The target is the bacterial TrpR-like protein YerC/YecD.

Target sequence: MESYSSKLRSAEADALFDAILSLRSREECYRFFEDICTIAELKSIAQRWDVACKLDDGVTYQEIAQQLSASTATISRVNRCLSYGAGGYRLLLDRKRENEEGR

Starting minibinder: NEEEGSEEEEEEEFIEEADLAYLAELEKAYESYGRMGDEIMQRWTYEEMESVIADIIRHRRRRRAR

Predicted complex (target, then binder):
Amino acid sequence: MESYSSKLRSAEADALFDAILSLRSREECYRFFEDICTIAELKSIAQRWDVACKLDDGVTYQEIAQQLSASTATISRVNRCLSYGAGGYRLLLDRKRENEEGR
Amino acid sequence: NEEEGSEEEEEEEFIEEADLAYLAELEKAYESYGRMGDEIMQRWTYEEMESVIADIIRHRRRRRAR
Repeated sequence: MESYSSKLRSAEADALFDAILSLRSREECYRFFEDICTIAELKSIAQRWDVACKLDDGVTYQEIAQQLSASTATISRVNRCLSYGAGGYRLLLDRKRENEEGR
Repeated sequence: NEEEGSEEEEEEEFIEEADLAYLAELEKAYESYGRMGDEIMQRWTYEEMESVIADIIRHRRRRRAR
């Protein structure tokens, strides 16, 4: 429950995150993100999450590039976020693992 | 055996190529932030570039030491 203090904090970002926190279902996520993102933006965000999941599972860069058609720069960026980033990927990947193990 | 060693060498080369590609994207972002006058993002981008370069150098040194 430690708080995270971003260097990029702003009233606008806080308001956006409050809206995101109010989403209650996958359907609501699709509605909101389809409105706020272009199709390309949403696909790119989804791809970065998928890359993070595969890296966490131990999939090699070469396999990820083939399976997802992700650019090598994207894979490198996501891997660095896993290693040195704000912990956002790690936070949600840990929750994903806990849910799968709790079944 | 030989096929396993070759796959590891290919993966290591692929990782470096990926890091170099990301570095190229960071350079473009650095220039763009400079043109926009976004000093905070420009500084962040520069620091990330230094970190990527340091990792590439460190990875190359480990490969030579083998």

All structures and binding outcomes described here were predicted by computation, and none was measured in an assay.

## Round 1: E47→Q/V52→A

The predicted interaction between the target and the E47→Q/V52→A variant suffered badly. In the parent (the best design so far), second-helix residue V52 rested against target R80, while E47 only grazed target K7. The variant could not be placed reliably. Alanine may have offered too little surface to the arginine's long stem, though the paired swaps left the cause open.

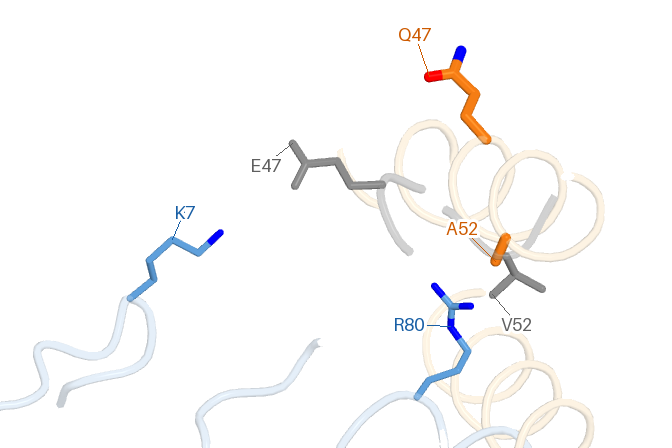
V52→A/E47→Q laid onto the parent's pose near target K7 and R80, with old side chains gray, new ones orange and target residues blue. These views use one predicted model apiece and draw its polar contacts as dashes; the text goes by what most predictions agree on, which may be fewer bonds.

## Round 2: E11→I/F14→E

With E11→I/F14→E applied, the modelled hold on the target weakened sharply. In the binder's first helix, E11 had hydrogen-bonded to the backbone of target Y61 and Q62, and F14 had nestled against target Y61, Q62, A65 and T72. Isoleucine's side chain cannot hydrogen-bond, and glutamate puts a charge where a nonpolar ring lay. Either could explain why no convincing pose emerged.

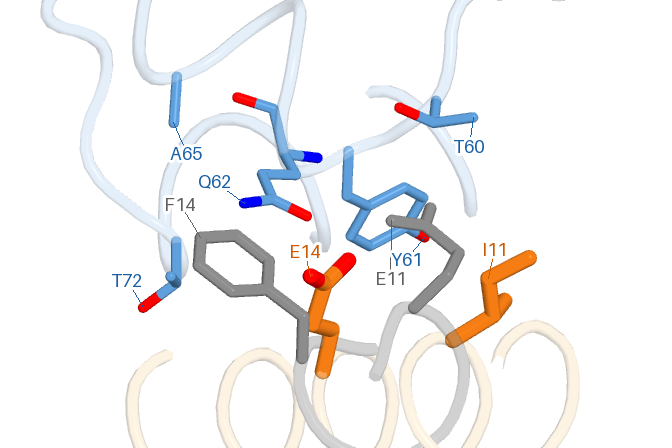
F14→E/E11→I beside target T60, Y61, Q62, A65 and T72.

## Round 3: E17→K/D19→N

The E17→K/D19→N variant was assessed next, and its predicted binding was stronger than the parent's. Binder N19 kept the aspartate's hydrogen bond to target S76, and K17 brushed target T72 as lightly as the glutamate had. The contacts therefore did not explain the gain, although easing charge repulsion within the very acidic first helix may have helped. This variant became the parent.

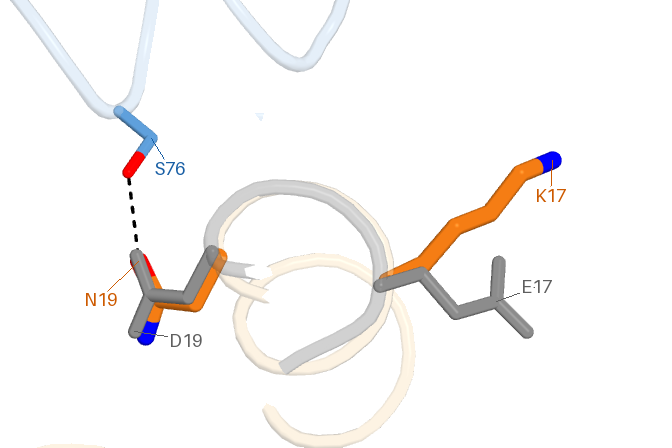
D19→N/E17→K shown with target S76.

## Round 4: E25→T/D55→T

For E25→T/D55→T, expected binding was about on par with the parent's. Binder E25 had leaned on target A73, which the shorter threonine scarcely reached. In the second helix, D55 had formed a salt bridge with target R80 and both touched and hydrogen-bonded to target Y84. T55 made only a hydrogen bond to R80, suggesting that a neutral polar group could serve there. The parent was kept.

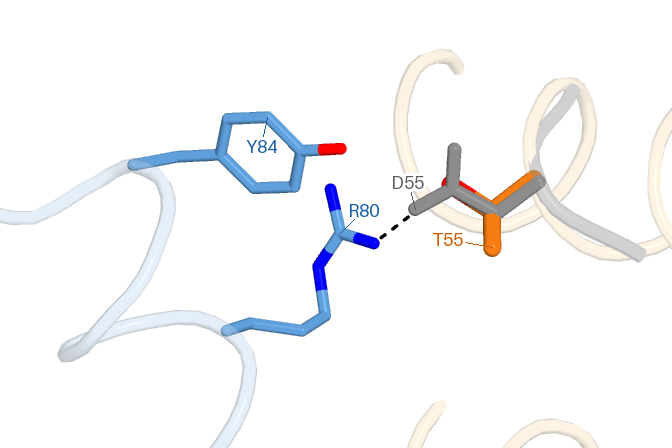
D55→T beside target R80 and Y84.

## Round 5: A18→M/D55→E

At a glance, A18→M/D55→E seemed to hurt predicted binding severely, and no dependable pose was found. Binder A18 had fitted against target Y61 and T72, where methionine may have been too bulky. Glutamate kept the charge of binder D55 but added a carbon, possibly misaligning it with target R80 and Y84. The two effects could not be separated.

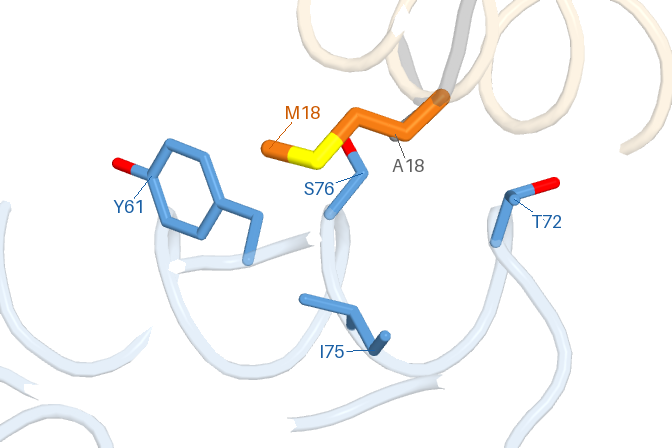
A18→M among target Y61, T72, I75 and S76.

## Round 6: I15→L/A21→E/D55→E

The computed outcome of I15→L/A21→E/D55→E was a greatly destabilized complex. Binder I15 had lain against target Y61, and A21 against target A73. Leucine changes the branching at the first contact, while glutamate brings bulk and charge to the small, nonpolar second one. With the binder's link to target R80 also altered at position 55, and no trustworthy pose to inspect, no single swap could be blamed.

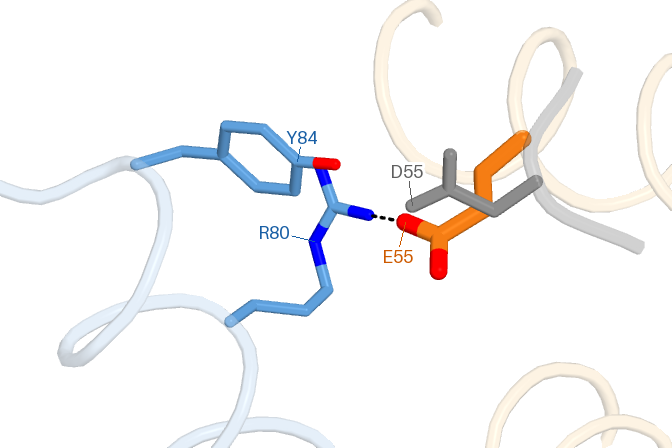
D55→E near target R80 and Y84.

## Round 7: E11→D/E25→F/D55→E

The target's modelled interaction with the E11→D/E25→F/D55→E variant deteriorated greatly, leaving its position uncertain. An aspartate at binder position 11 might have fallen short of the target Y61 and Q62 backbone that glutamate reached. Phenylalanine at 25 introduced a large ring where the parent met target A73, and the acid that had paired with target R80 was again lengthened. Any of these could have contributed.

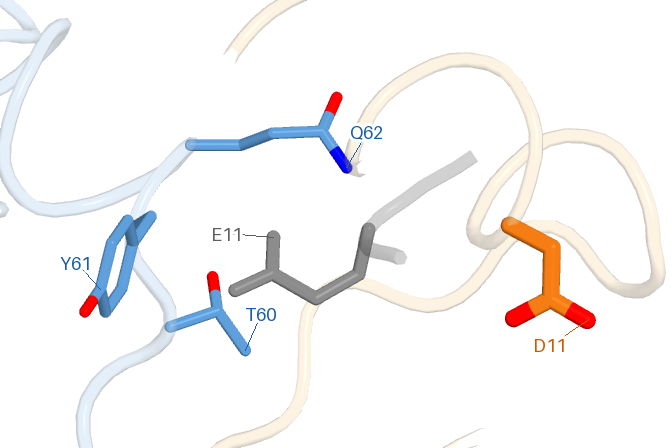
E11→D laid onto the parent's pose beside target T60, Y61 and Q62.

## Round 8: A21→V/E48→Y

Applying A21→V/E48→Y was predicted to weaken contact with the target drastically. Binder A21 had sat against target A73, where branched valine would need more room and would also favor a helix less. Tyrosine removed the charge behind binder E48's salt bridge to target R80. Both were plausible costs, but the variant gave no clear binding arrangement to distinguish them.

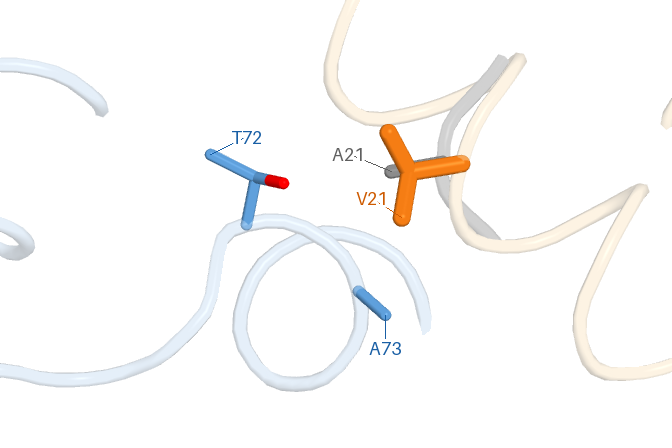
A21→V next to target T72 and A73.

## Round 9: D55→L

Here D55→L was assessed alone, and its computed binding was weaker than the parent's. Leucine lay against target R80 and Y84 but gave up the aspartate's salt bridge and hydrogen bond. Elsewhere, binder E48 gained close contact with R80 while binder Y22 lost it. Since threonine had been tolerated in round 4, the inference was that this position benefited from a polar partner for R80, charged or not.

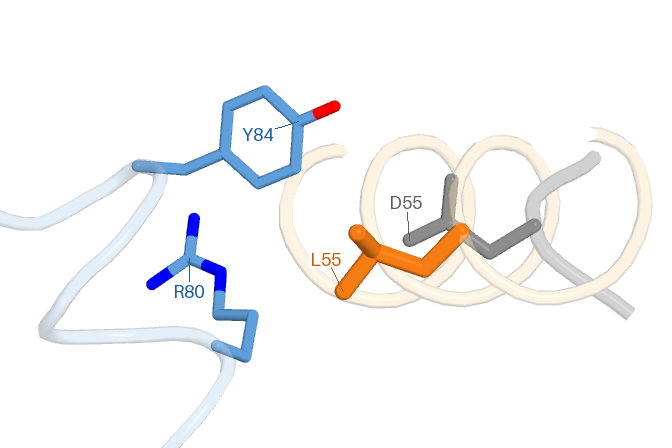
D55→L beside target R80 and Y84.

## Round 10: E25→P/D55→E

For the E25→P/D55→E variant, binding was expected to be far weaker than the parent's, and no pose was credible. Proline lacks a backbone amide hydrogen and could have distorted the first helix where binder E25 met target A73. D55→E again changed the reach toward target R80. It had now appeared in several heavy losses, but always with other swaps, so it remained only a suspect.

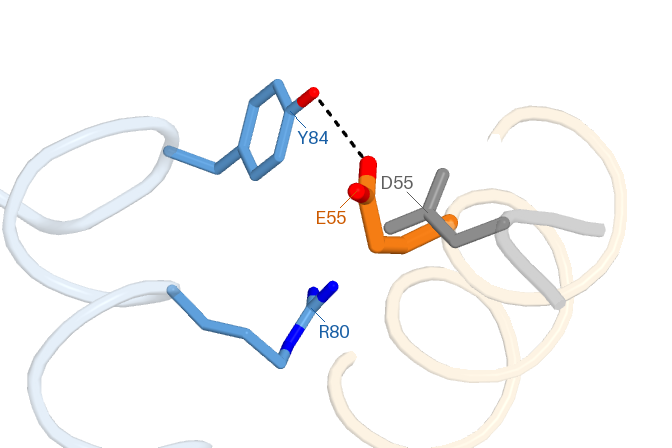
D55→E with target R80 and Y84.

## Round 11: S51→G

A first look at S51→G suggested that it helped predicted binding. The binder's serine had hydrogen-bonded to target R80, and glycine did so through its backbone. Binder E48 also came to rest against R80, while D55 lost its contacts with target Y84. Removing the side chain may have let the arginine settle closer to the second helix, outweighing glycine's usual cost to helix stability. The swap was carried forward.

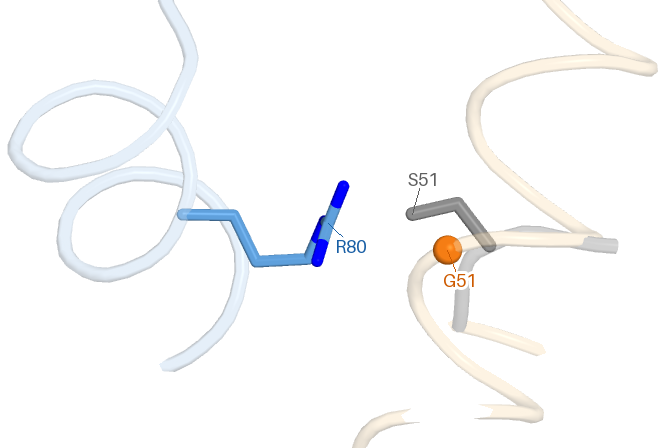
S51→G beside target R80.

## Round 12: Y22→I

In the model, Y22→I severely destabilized the complex. The binder's tyrosine had stretched from the first helix across target A73, S76, R77 and R80. A flat aromatic ring suits the stems and charged tips of arginines, and the shorter, branched isoleucine probably could not cover that surface. The variant had no well-defined placement.

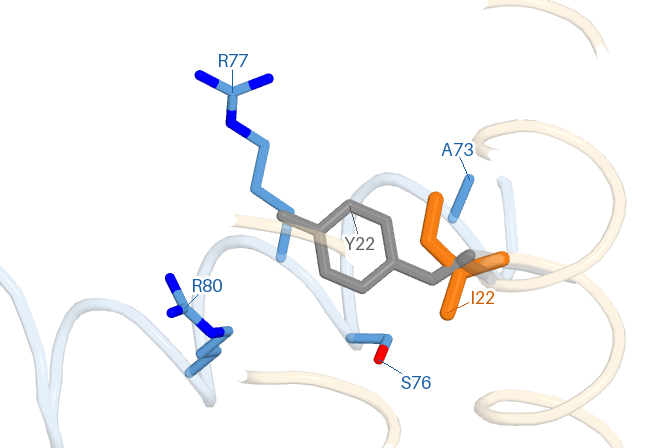
Y22→I facing target A73, S76, R77 and R80.

## Round 13: Y22→V/R58→L

The predicted interaction between the target and the Y22→V/R58→L variant suffered heavily, again without a reliable pose. Binder R58 had been near the like-charged target R80, so leucine might have relieved some repulsion. Any benefit was hidden, most likely because valine, like isoleucine, could not replace the tyrosine ring across target A73, S76, R77 and R80.

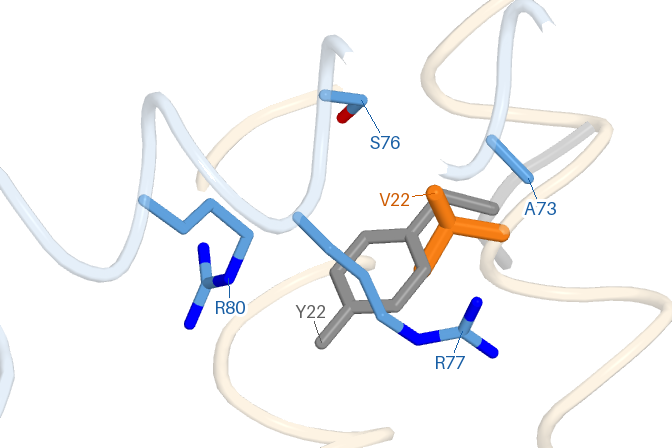
Y22→V facing target A73, S76, R77 and R80.

## Round 14: E50→Q

With E50→Q applied, modelled contact with the target persisted essentially unchanged. Neither glutamate nor glutamine at this second-helix position engaged the target consistently, so exchanging an acid for a similarly sized amide presumably had little to disturb. The parent stayed.

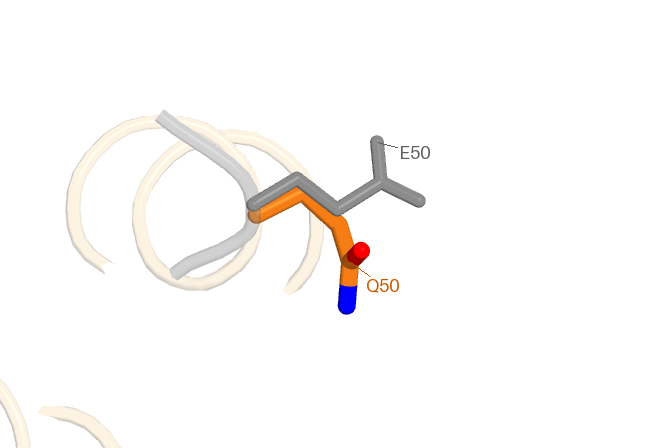
E50→Q, with no target residue close enough to be drawn.

## Round 15: Y22→A

The Y22→A variant came next, and its predicted binding was far weaker than the parent's. Alanine still touched target A73 and R77 but no longer reached S76 or R80. Binder E48 also left target R80 and formed a salt bridge with target R77 instead. Because alanine suits helices well, this pointed to the missing tyrosine side chain as the problem shared by all the swaps at 22.

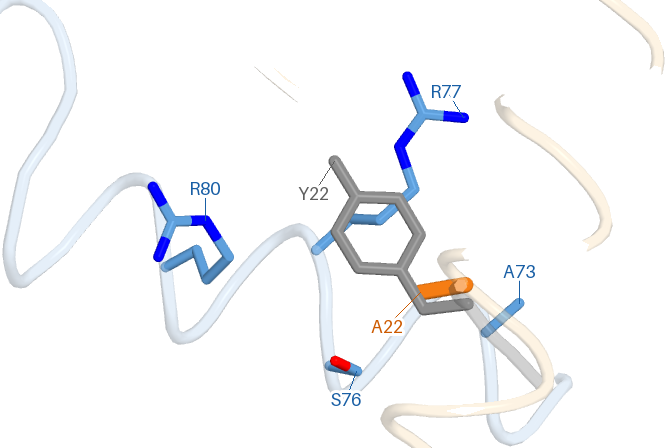
Y22→A facing target A73, S76, R77 and R80.

## Round 16: I40→E/W44→E/R62→A

For I40→E/W44→E/R62→A, expected binding was stronger than the parent's. Binder W44 had lain against target L8, whereas E44 formed a salt bridge with target K7, in a loop. Binder positions 40 and 62 made no lasting target contact before or after. The new charge pair was the most visible explanation, but it was never isolated from the other swaps. All three entered the parent.

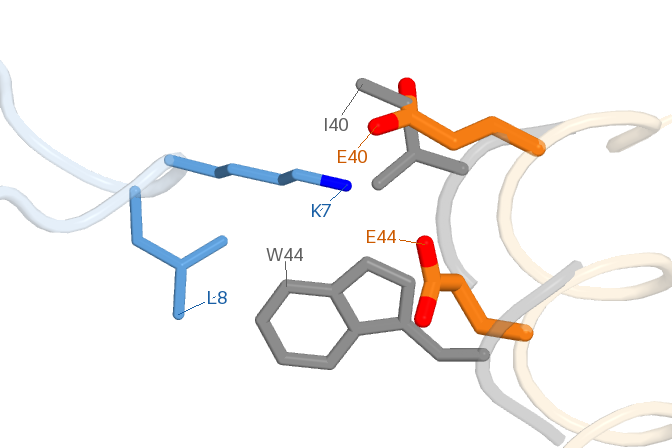
W44→E/I40→E shown with target K7 and L8.

## Round 17: E11→S

On a quick appraisal, E11→S seemed to hurt computed binding greatly. The binder's glutamate had rested against target T60 and Y61 and hydrogen-bonded to Q62 and to the backbone of Y61 and Q62. Serine maintained none of this. Reach and an acidic tip both appeared to matter, consistent with the earlier losses involving isoleucine and aspartate here. The parent was retained.

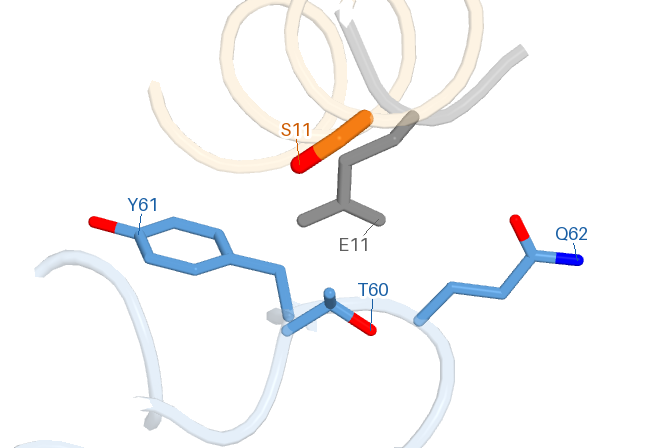
E11→S beside target T60, Y61 and Q62.

## The final design

The best design came from round 16 and carried E17→K/D19→N/I40→E/W44→E/S51→G/R62→A. It had a confidently modelled interface and was predicted to bind far better than the starting minibinder.

Final sequence: NEEEGSEEEEEEEFIEKANLAYLAELEKAYESYGRMGDEEMQRETYEEMEGVIADIIRHRRARRAR

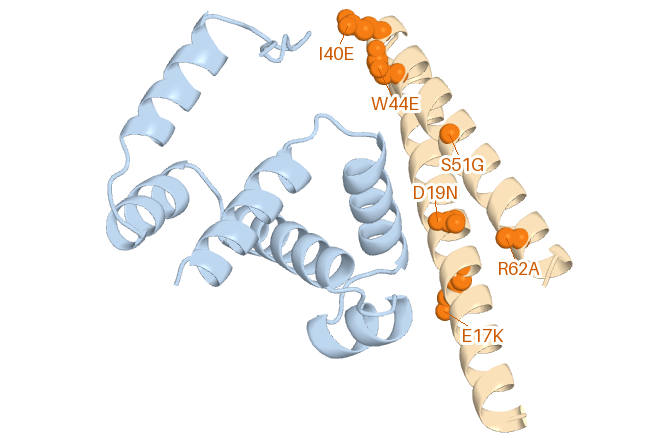
The whole final complex, with the target pale blue, the binder pale orange and side chains that differ from the start as orange spheres.

On the binder's first helix, the predictions favored a glutamate at 11 to hydrogen-bond with the backbone of target Y61 and Q62, and a tyrosine at 22 to span target A73, S76, R77 and R80. Single swaps supported both. Between them, nonpolar F14 and I15 and small A18 and A21 covered the target surface around Y61, T72 and A73, though these were only ever changed alongside other residues. N19 supplied a neutral hydrogen bond to target S76.

On the second helix, the predictions favored surrounding target R80 with acids at 48 and 55, a glycine backbone at 51 and nonpolar V52, although a polar threonine also seemed tolerable at 55. At the edges, binder E44 paired with target K7, and binder R58 hydrogen-bonded to target Y84.

The models argued most clearly against shortening binder E11, replacing Y22 with a smaller aliphatic residue, or putting nonpolar leucine at 55. On less direct evidence, they also disfavored charge at 14, extra bulk at 18 or 21, loss of the acid at 48, proline at 25 and a longer acid at 55.